# Nanobody mutations against a YecA family protein

The target was a YecA family protein from Gammaproteobacteria.

Target sequence: MATALPDHDDIADLFVRLGALYPPAELHGFFVGQVVVGERIDEKQLREQAAQLLDVDSFGDADWPHLLRLYQVAVEQLGGDIGAMTLFLPGDDVDLDQRVSAVGSWCQGFLTGFAMAGKQREKNEGAQQYSTTVSEVLTDIAAISQAGLDTEQSEEAERQFSELVSYLEMAVVSVFVECCSQARRAGEHPAPKQVH

Starting nanobody, numbered sequentially rather than by an antibody scheme: EVQLVESGGGVVQPGGSLRLSCAASGFTVSSHIMSWVRQAPGKGPEWVSSIFRAFGGTLYADSVKGRFTISRDNSKNTLYLQMNSLRPEDTALYYCARDIILSGSIRGDYSSQGTLVTVSS

Computed backbone of the complex, before any changes:
Amino acid sequence: MATALPDHDDIADLFVRLGALYPPAELHGFFVGQVVVGERIDEKQLREQAAQLLDVDSFGDADWPHLLRLYQVAVEQLGGDIGAMTLFLPGDDVDLDQRVSAVGSWCQGFLTGFAMAGKQREKNEGAQQYSTTVSEVLTDIAAISQAGLDTEQSEEAERQFSELVSYLEMAVVSVFVECCSQARRAGEHPAPKQVH
Amino acid sequence: EVQLVESGGGVVQPGGSLRLSCAASGFTVSSHIMSWVRQAPGKGPEWVSSIFRAFGGTLYADSVKGRFTISRDNSKNTLYLQMNSLRPEDTALYYCARDIILSGSIRGDYSSQGTLVTVSS
């Protein structure tokens, strides 16, 4: 299983070539927001939504697979036995200010993706009743997306940033569990696992 | 329109306790991340603690972990900081702030006098 995110520098270079208006973290947040709702989306629709998010006309066939991998990793991480998730951010060798800004963009993308997938799920399954936990996490993510994060580089600031990222990763997993445990996937698979 | 009013500061001996309050108006504290920041005389601002809405989530500066507890009362639209085992180095002017996380800087949307805590024998 390829559960590793692609190299952030490679995706950032691609974003520059595409003329994307938003950073890679925003696209990843957007994809994760959709995955946690549990609404199925076909690849064509996902490709169109990603192009719309990034304000590009379309993706070439050579480029799209690299962006799609962000979505596929999110599906694998959240749906796996461990239920873990990793935010797609610039590496630790990048200035803290830039990584902090990327977290904000990630949160904005997440809220957009969650809202879009939630709207689609509502059309398919009727009004959604999200738990208090989901509502509180969404409130925190919205606040983080708008928060002033003024951090000078220091070892304490790096540790505190790491704790914030860990909080977000745990909170997102909790949203996935709440939203997708109701899908009853484990109890509604009548086809047995057969190899021929 | 957004106002934050701190209170509860005072003079206390080392090892003592204080509870600070921050009354908010113009917004709902439960809709934001709320934080405490302090500034010791002659020093720059220092982020102390933040509280999230979900899971009772909180973050603390290393210097106050285990001694301070941030909380909120949504019915009173008020943020609190319970300070125990106070030390002389906790002497500072304490401010609450909205939507500031891990920041030593004070942003312009906090408009307050702060509340002074003095820890001395």

All structures and binding effects described here were predicted computationally, and none was measured.

## Phe55Gly + Leu102Gly

This variant was far inferior by the score to the starting design, which served as the template until bettered. Binder Phe55 had rested against target Thr133, Val137, Met170, Ala171 and Ser174, and binder Leu102 against target Gln160, Phe161 and Leu164. With both side chains gone, no reliable binding pose emerged. Lost hydrophobic packing was the likely cause, though neither mutation was tested alone.

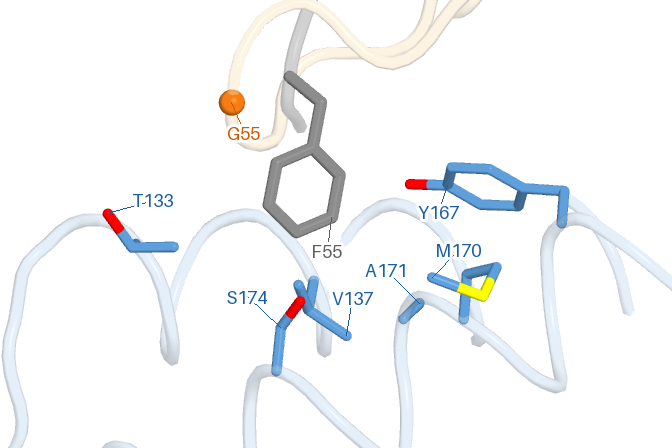
Phe55Gly beside target Val137, Met170 and Ala171, with the old side chain gray, the new residue orange and target residues blue. Throughout, dashed lines are the polar contacts of just the one model drawn; a bond that most other predictions lack is treated as absent in the text.

## Ala54Lys

Ala54Lys brought a predicted loss. The binder's alanine had fitted against target Glu136 and Val137, its backbone hydrogen-bonded to Asp140. Although these acids might have attracted a lysine, the variant could not be placed with confidence, suggesting that size mattered more than charge here.

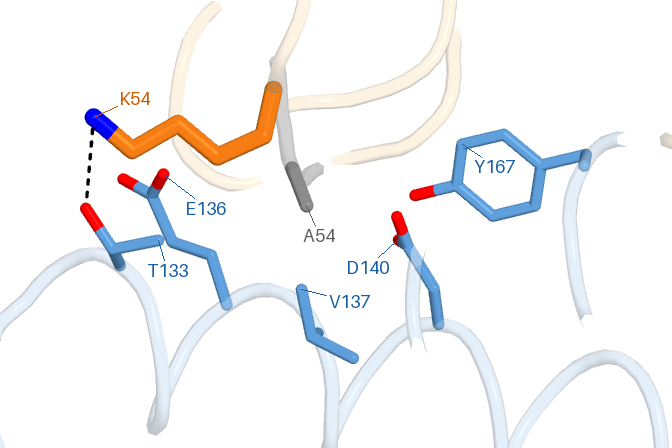
Ala54Lys near target Glu136, Val137 and Asp140.

## Ile101Asp

A large predicted loss followed Ile101Asp. Binder Ile101 had covered a nonpolar patch formed by target Ile144, Ala147 and Leu149, whereas the aspartate variant had no dependable pose. Burying a carboxylate there would probably have stripped away its water without supplying a polar partner.

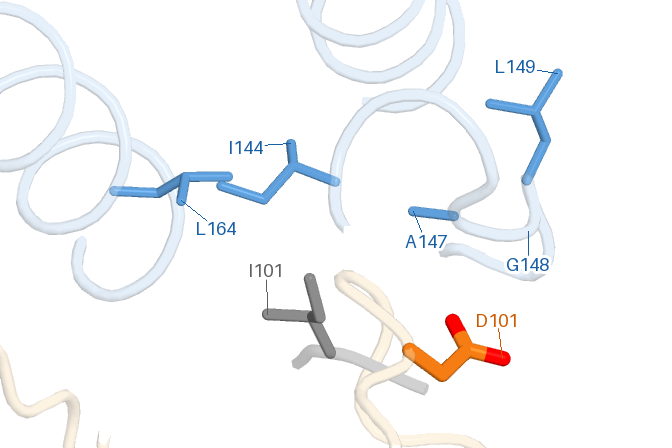
Ile101Asp with target Ile144, Ala147 and Leu149.

## Phe52Val

Phe52Val was much inferior by the score. The binder's aromatic ring had lain against target Asp140, Leu164 and Tyr167, and without it the binding geometry became uncertain. The short, branched valine presumably could not span these residues.

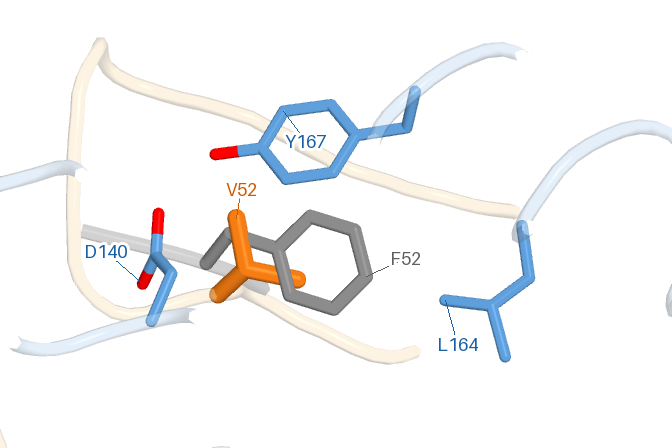
Phe52Val laid onto the template's pose, with target Asp140, Leu164 and Tyr167.

## Gly57Ile

Gly57Ile produced a large predicted loss. Binder Gly57 had only grazed target Tyr167, and isoleucine left no convincing model of the complex. A bulky, branched side chain may have crowded the tyrosine or strained the binder's loop.

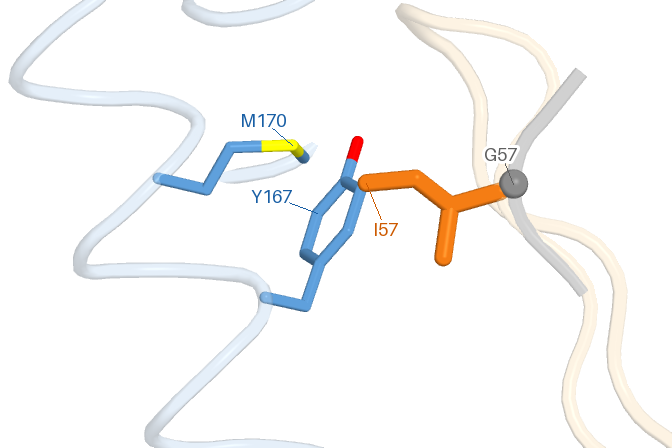
Gly57Ile overlaid on the template's pose, near target Tyr167 and Met170.

## Ala54Asn + Arg107Tyr

By the score, this pair was far inferior to the template, and its pose was unresolved. Binder Ala54 had sat close against target Glu136, Val137 and Asp140, while binder Arg107 had merely brushed target Gly148. Crowding at position 54 would agree with the lysine result, but a cost from Arg107Tyr could not be excluded.

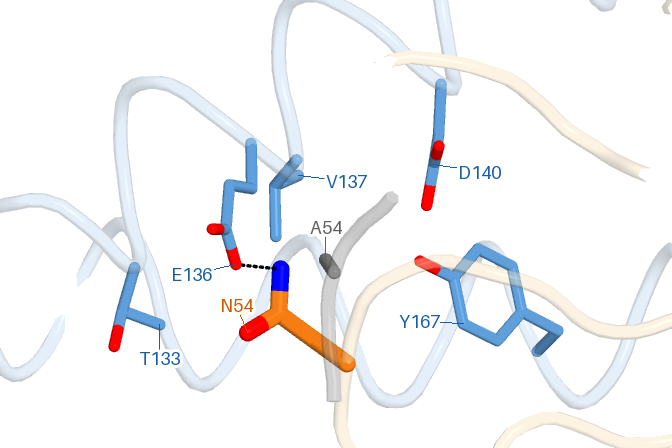
Ala54Asn beside target Glu136, Val137 and Asp140.

## Arg53Ala + Ile101Val

This variant gave a large predicted gain and became the template. Binder Arg53 had contacted target Glu136 and Thr139, hydrogen-bonding to the latter. Alanine gave up Thr139 but kept the Glu136 contact and the backbone hydrogen bond to target Asp140. At binder position 101, valine retained target Ile144 and exchanged Ala147 and Leu149 for Leu164.

The smaller side chains may have let the loops settle more comfortably against the target's helices. The contacts did not obviously explain so large a gain, however, and neither mutation could be credited alone.

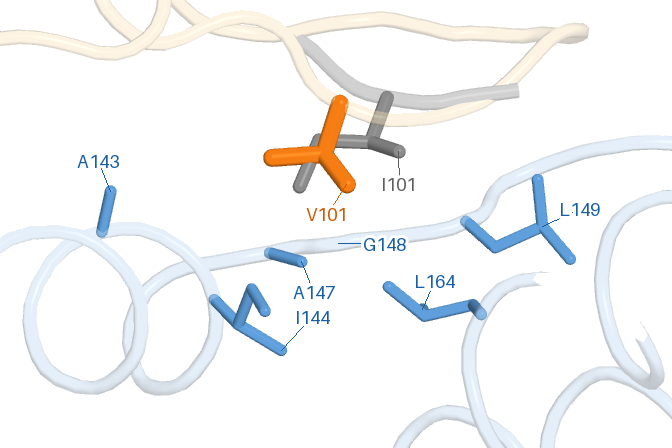
Ile101Val among target Ile144, Ala147, Leu149 and Leu164.

## Ala53Lys + Ser105Asn

Against the new template, these mutations caused a large predicted loss. Binder Ala53 had touched target Glu136 and bonded through its backbone to Asp140, and binder Ser105 had rested on target Asp150. The variant lacked a trustworthy pose. Either longer side chain might have disturbed the fit, and nearby acids were evidently no guarantee that adding lysine would help.

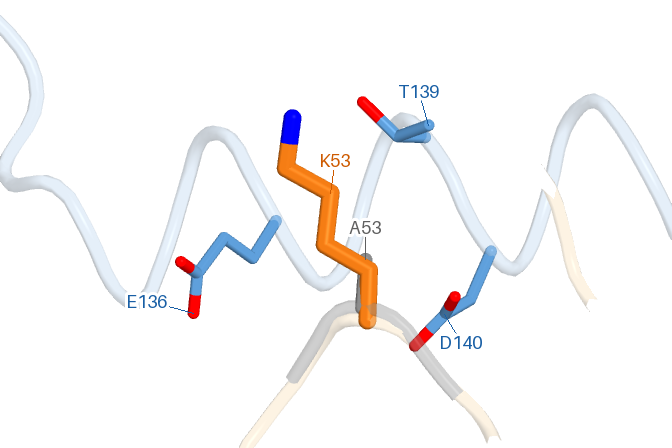
Ala53Lys near target Glu136, Thr139 and Asp140.

## Val101Leu

Val101Leu left the score essentially unchanged, so the template kept valine. Binder Val101 had packed against target Ile144 and Leu164, while leucine made no persistent target contact. Why that cost so little was unclear. Taken with the earlier aspartate, it suggested that nonpolar character mattered more here than exact shape.

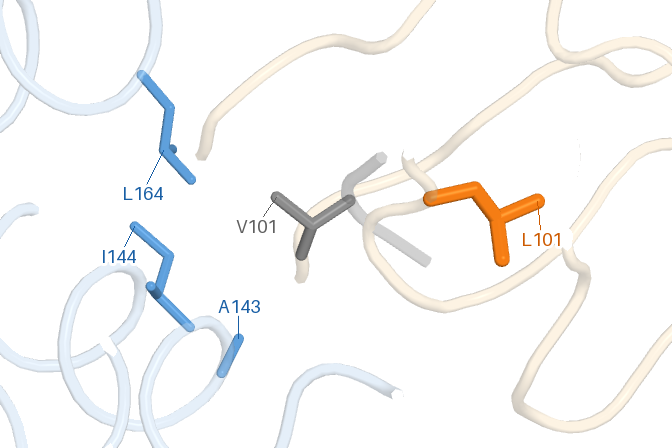
Val101Leu with target Ala143, Ile144 and Leu164.

## Ile33Lys + Asp99Met

The double mutation was far inferior by the score. In the template, binder Ile33 lay against target Asp140 and Ala143, and binder Asp99 scarcely reached Ala143. No reliable complex was predicted afterwards. Lysine may have put charge into a snug packing site, or removing the aspartate may have unsettled the binder's own loop.

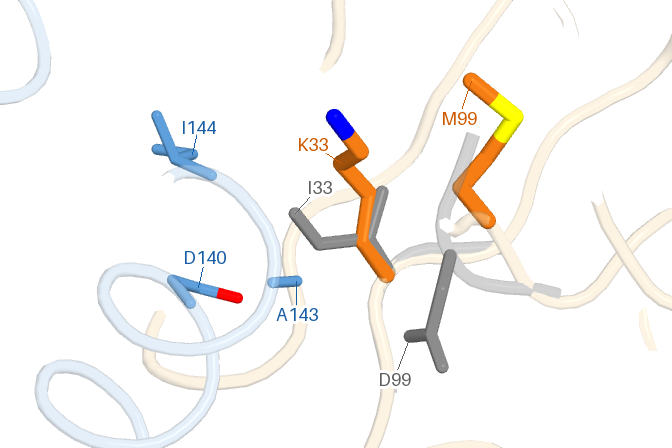
Ile33Lys + Asp99Met laid onto the template's pose, with target Asp140, Ala143 and Ile144.

## Ala53Asp

Ala53Asp resulted in a large predicted loss. The binder alanine's contacts with target Glu136 and Asp140 gave way to an uncertain pose. Repulsion was a plausible reason, since the new carboxylate would have stood beside both acids.

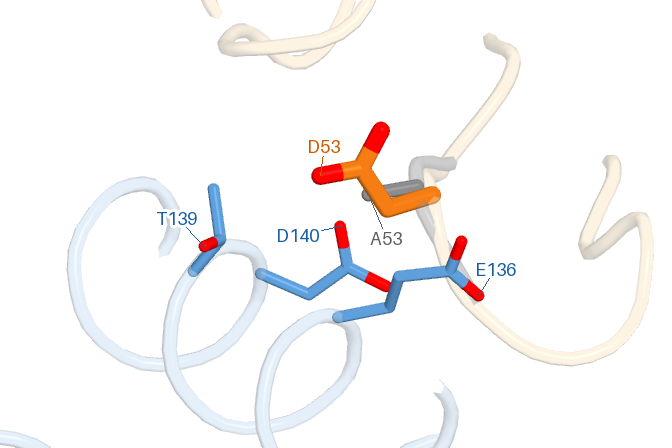
Ala53Asp beside target Glu136, Thr139 and Asp140.

## Phe52Val on the Arg53Ala + Ile101Val template

In this background, Phe52Val was again far inferior by the score. Binder Phe52 had still bridged target Asp140, Leu164 and Tyr167, and valine once more left the nanobody without a settled placement. The same result on two templates strengthened the case for a large side chain here.

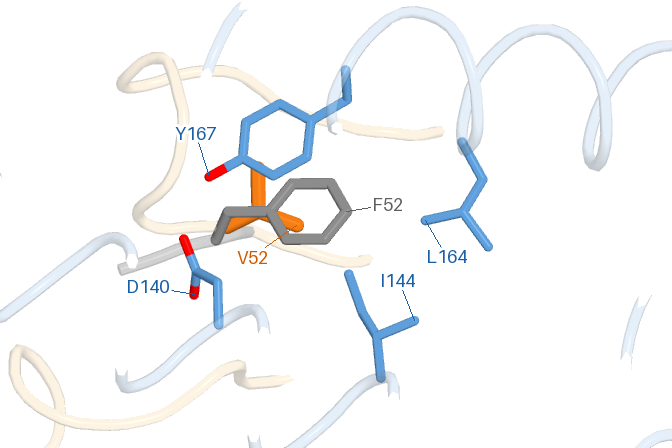
Phe52Val overlaid on the template's pose, with target Asp140, Ile144, Leu164 and Tyr167.

## Ile33Arg

A large predicted loss came with Ile33Arg. The binder isoleucine had packed against target Asp140 and Ala143, and although arginine could in principle pair with that aspartate, no credible pose was found. This single mutation suggested that a long, charged side chain fitted poorly, consistent with the variant containing Ile33Lys.

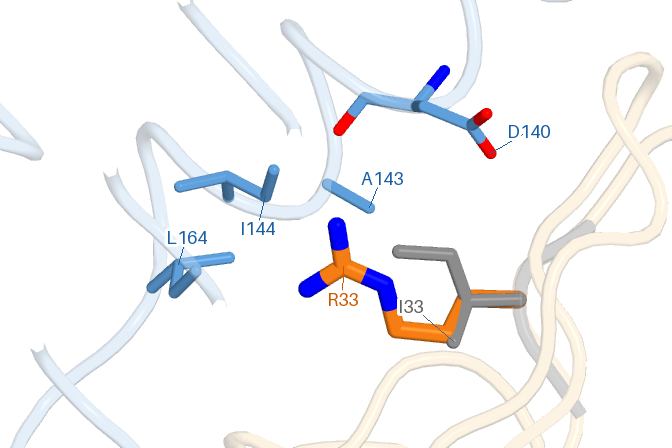
Ile33Arg laid onto the template's pose, near target Asp140, Ala143 and Ile144.

## Gly57Ala

Gly57Ala was superior by the score and was carried into the template. Binder Gly57 had made no lasting target contact, whereas alanine packed against target Tyr167. Given the earlier loss with isoleucine, the position appeared to have room for a methyl group but not for a bulky branch.

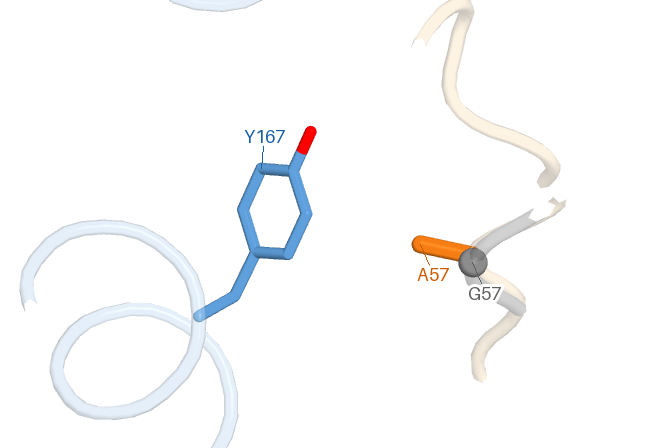
Gly57Ala next to target Tyr167.

## Ile100Leu

Ile100Leu yielded a predicted gain and was kept. Binder Ile100 had had no consistent contact with the target, but leucine reached target Leu164. Elsewhere, binder Val101 gained a backbone hydrogen bond to target Gln160, binder Ser103 met target Ala157, and binder Asp62 packed against target Arg159. In exchange, binder Val101 and Leu102 both left Leu164, and Leu102 also left Gln160.

Moving the side chain's branch point apparently reseated the loop, so the gain may have reflected the whole rearrangement.

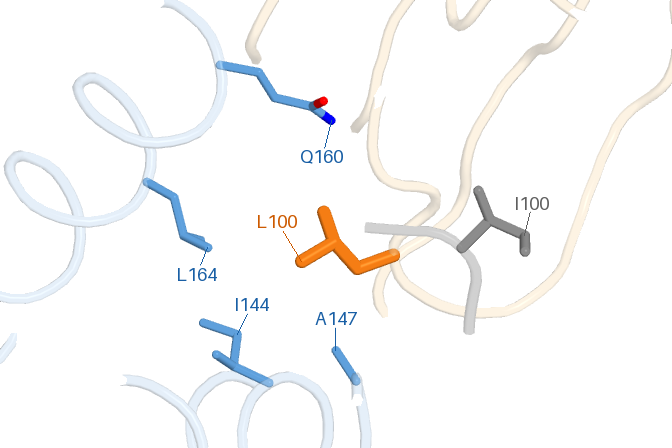
Ile100Leu with target Ile144, Ala147, Gln160 and Leu164.

## Arg53Ala + Gly57Ala + Ile100Leu + Ile101Val

The best design carried these four mutations. It was far superior to the start by the score, and its interface was predicted with confidence.

Final sequence: EVQLVESGGGVVQPGGSLRLSCAASGFTVSSHIMSWVRQAPGKGPEWVSSIFAAFGATLYADSVKGRFTISRDNSKNTLYLQMNSLRPEDTALYYCARDLVLSGSIRGDYSSQGTLVTVSS

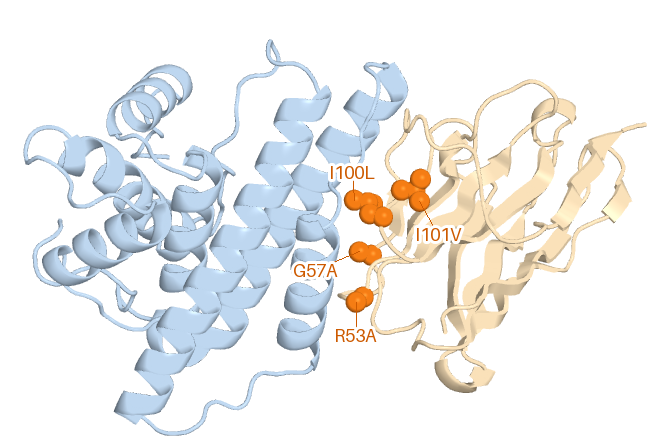
The final complex, with the target pale blue, the binder pale orange and the side chains that differ from the start as orange spheres.

## What the predictions favored

The predictions favored nonpolar packing against the target's helices. Binder Phe52, against target Asp140, Leu164 and Tyr167, was the best-supported anchor. Binder Phe55 covered the patch around target Val137 and Met170, though it was only removed together with Leu102. Aliphatic residues suited the other packing positions: isoleucine at binder position 33, leucine at 100 to reach target Leu164, and valine or leucine at 101.

Around the aromatic anchors, small side chains were preferred. Binder Ala53 and Ala54 hydrogen-bonded through their backbones to target Asp140, and binder Ala57 touched target Tyr167. Salt bridges from binder Asp62 to target Arg159 and from binder Lys65 to target Glu163 appeared in both the starting and final models, but their value went untested.

The predictions argued against shrinking the aromatic anchors, placing bulky residues at binder positions 54 or 57, and putting aspartate at 53 or 101. Despite the target's acidic side chains, every variant that introduced lysine or arginine at binder position 33, 53 or 54 showed a predicted loss.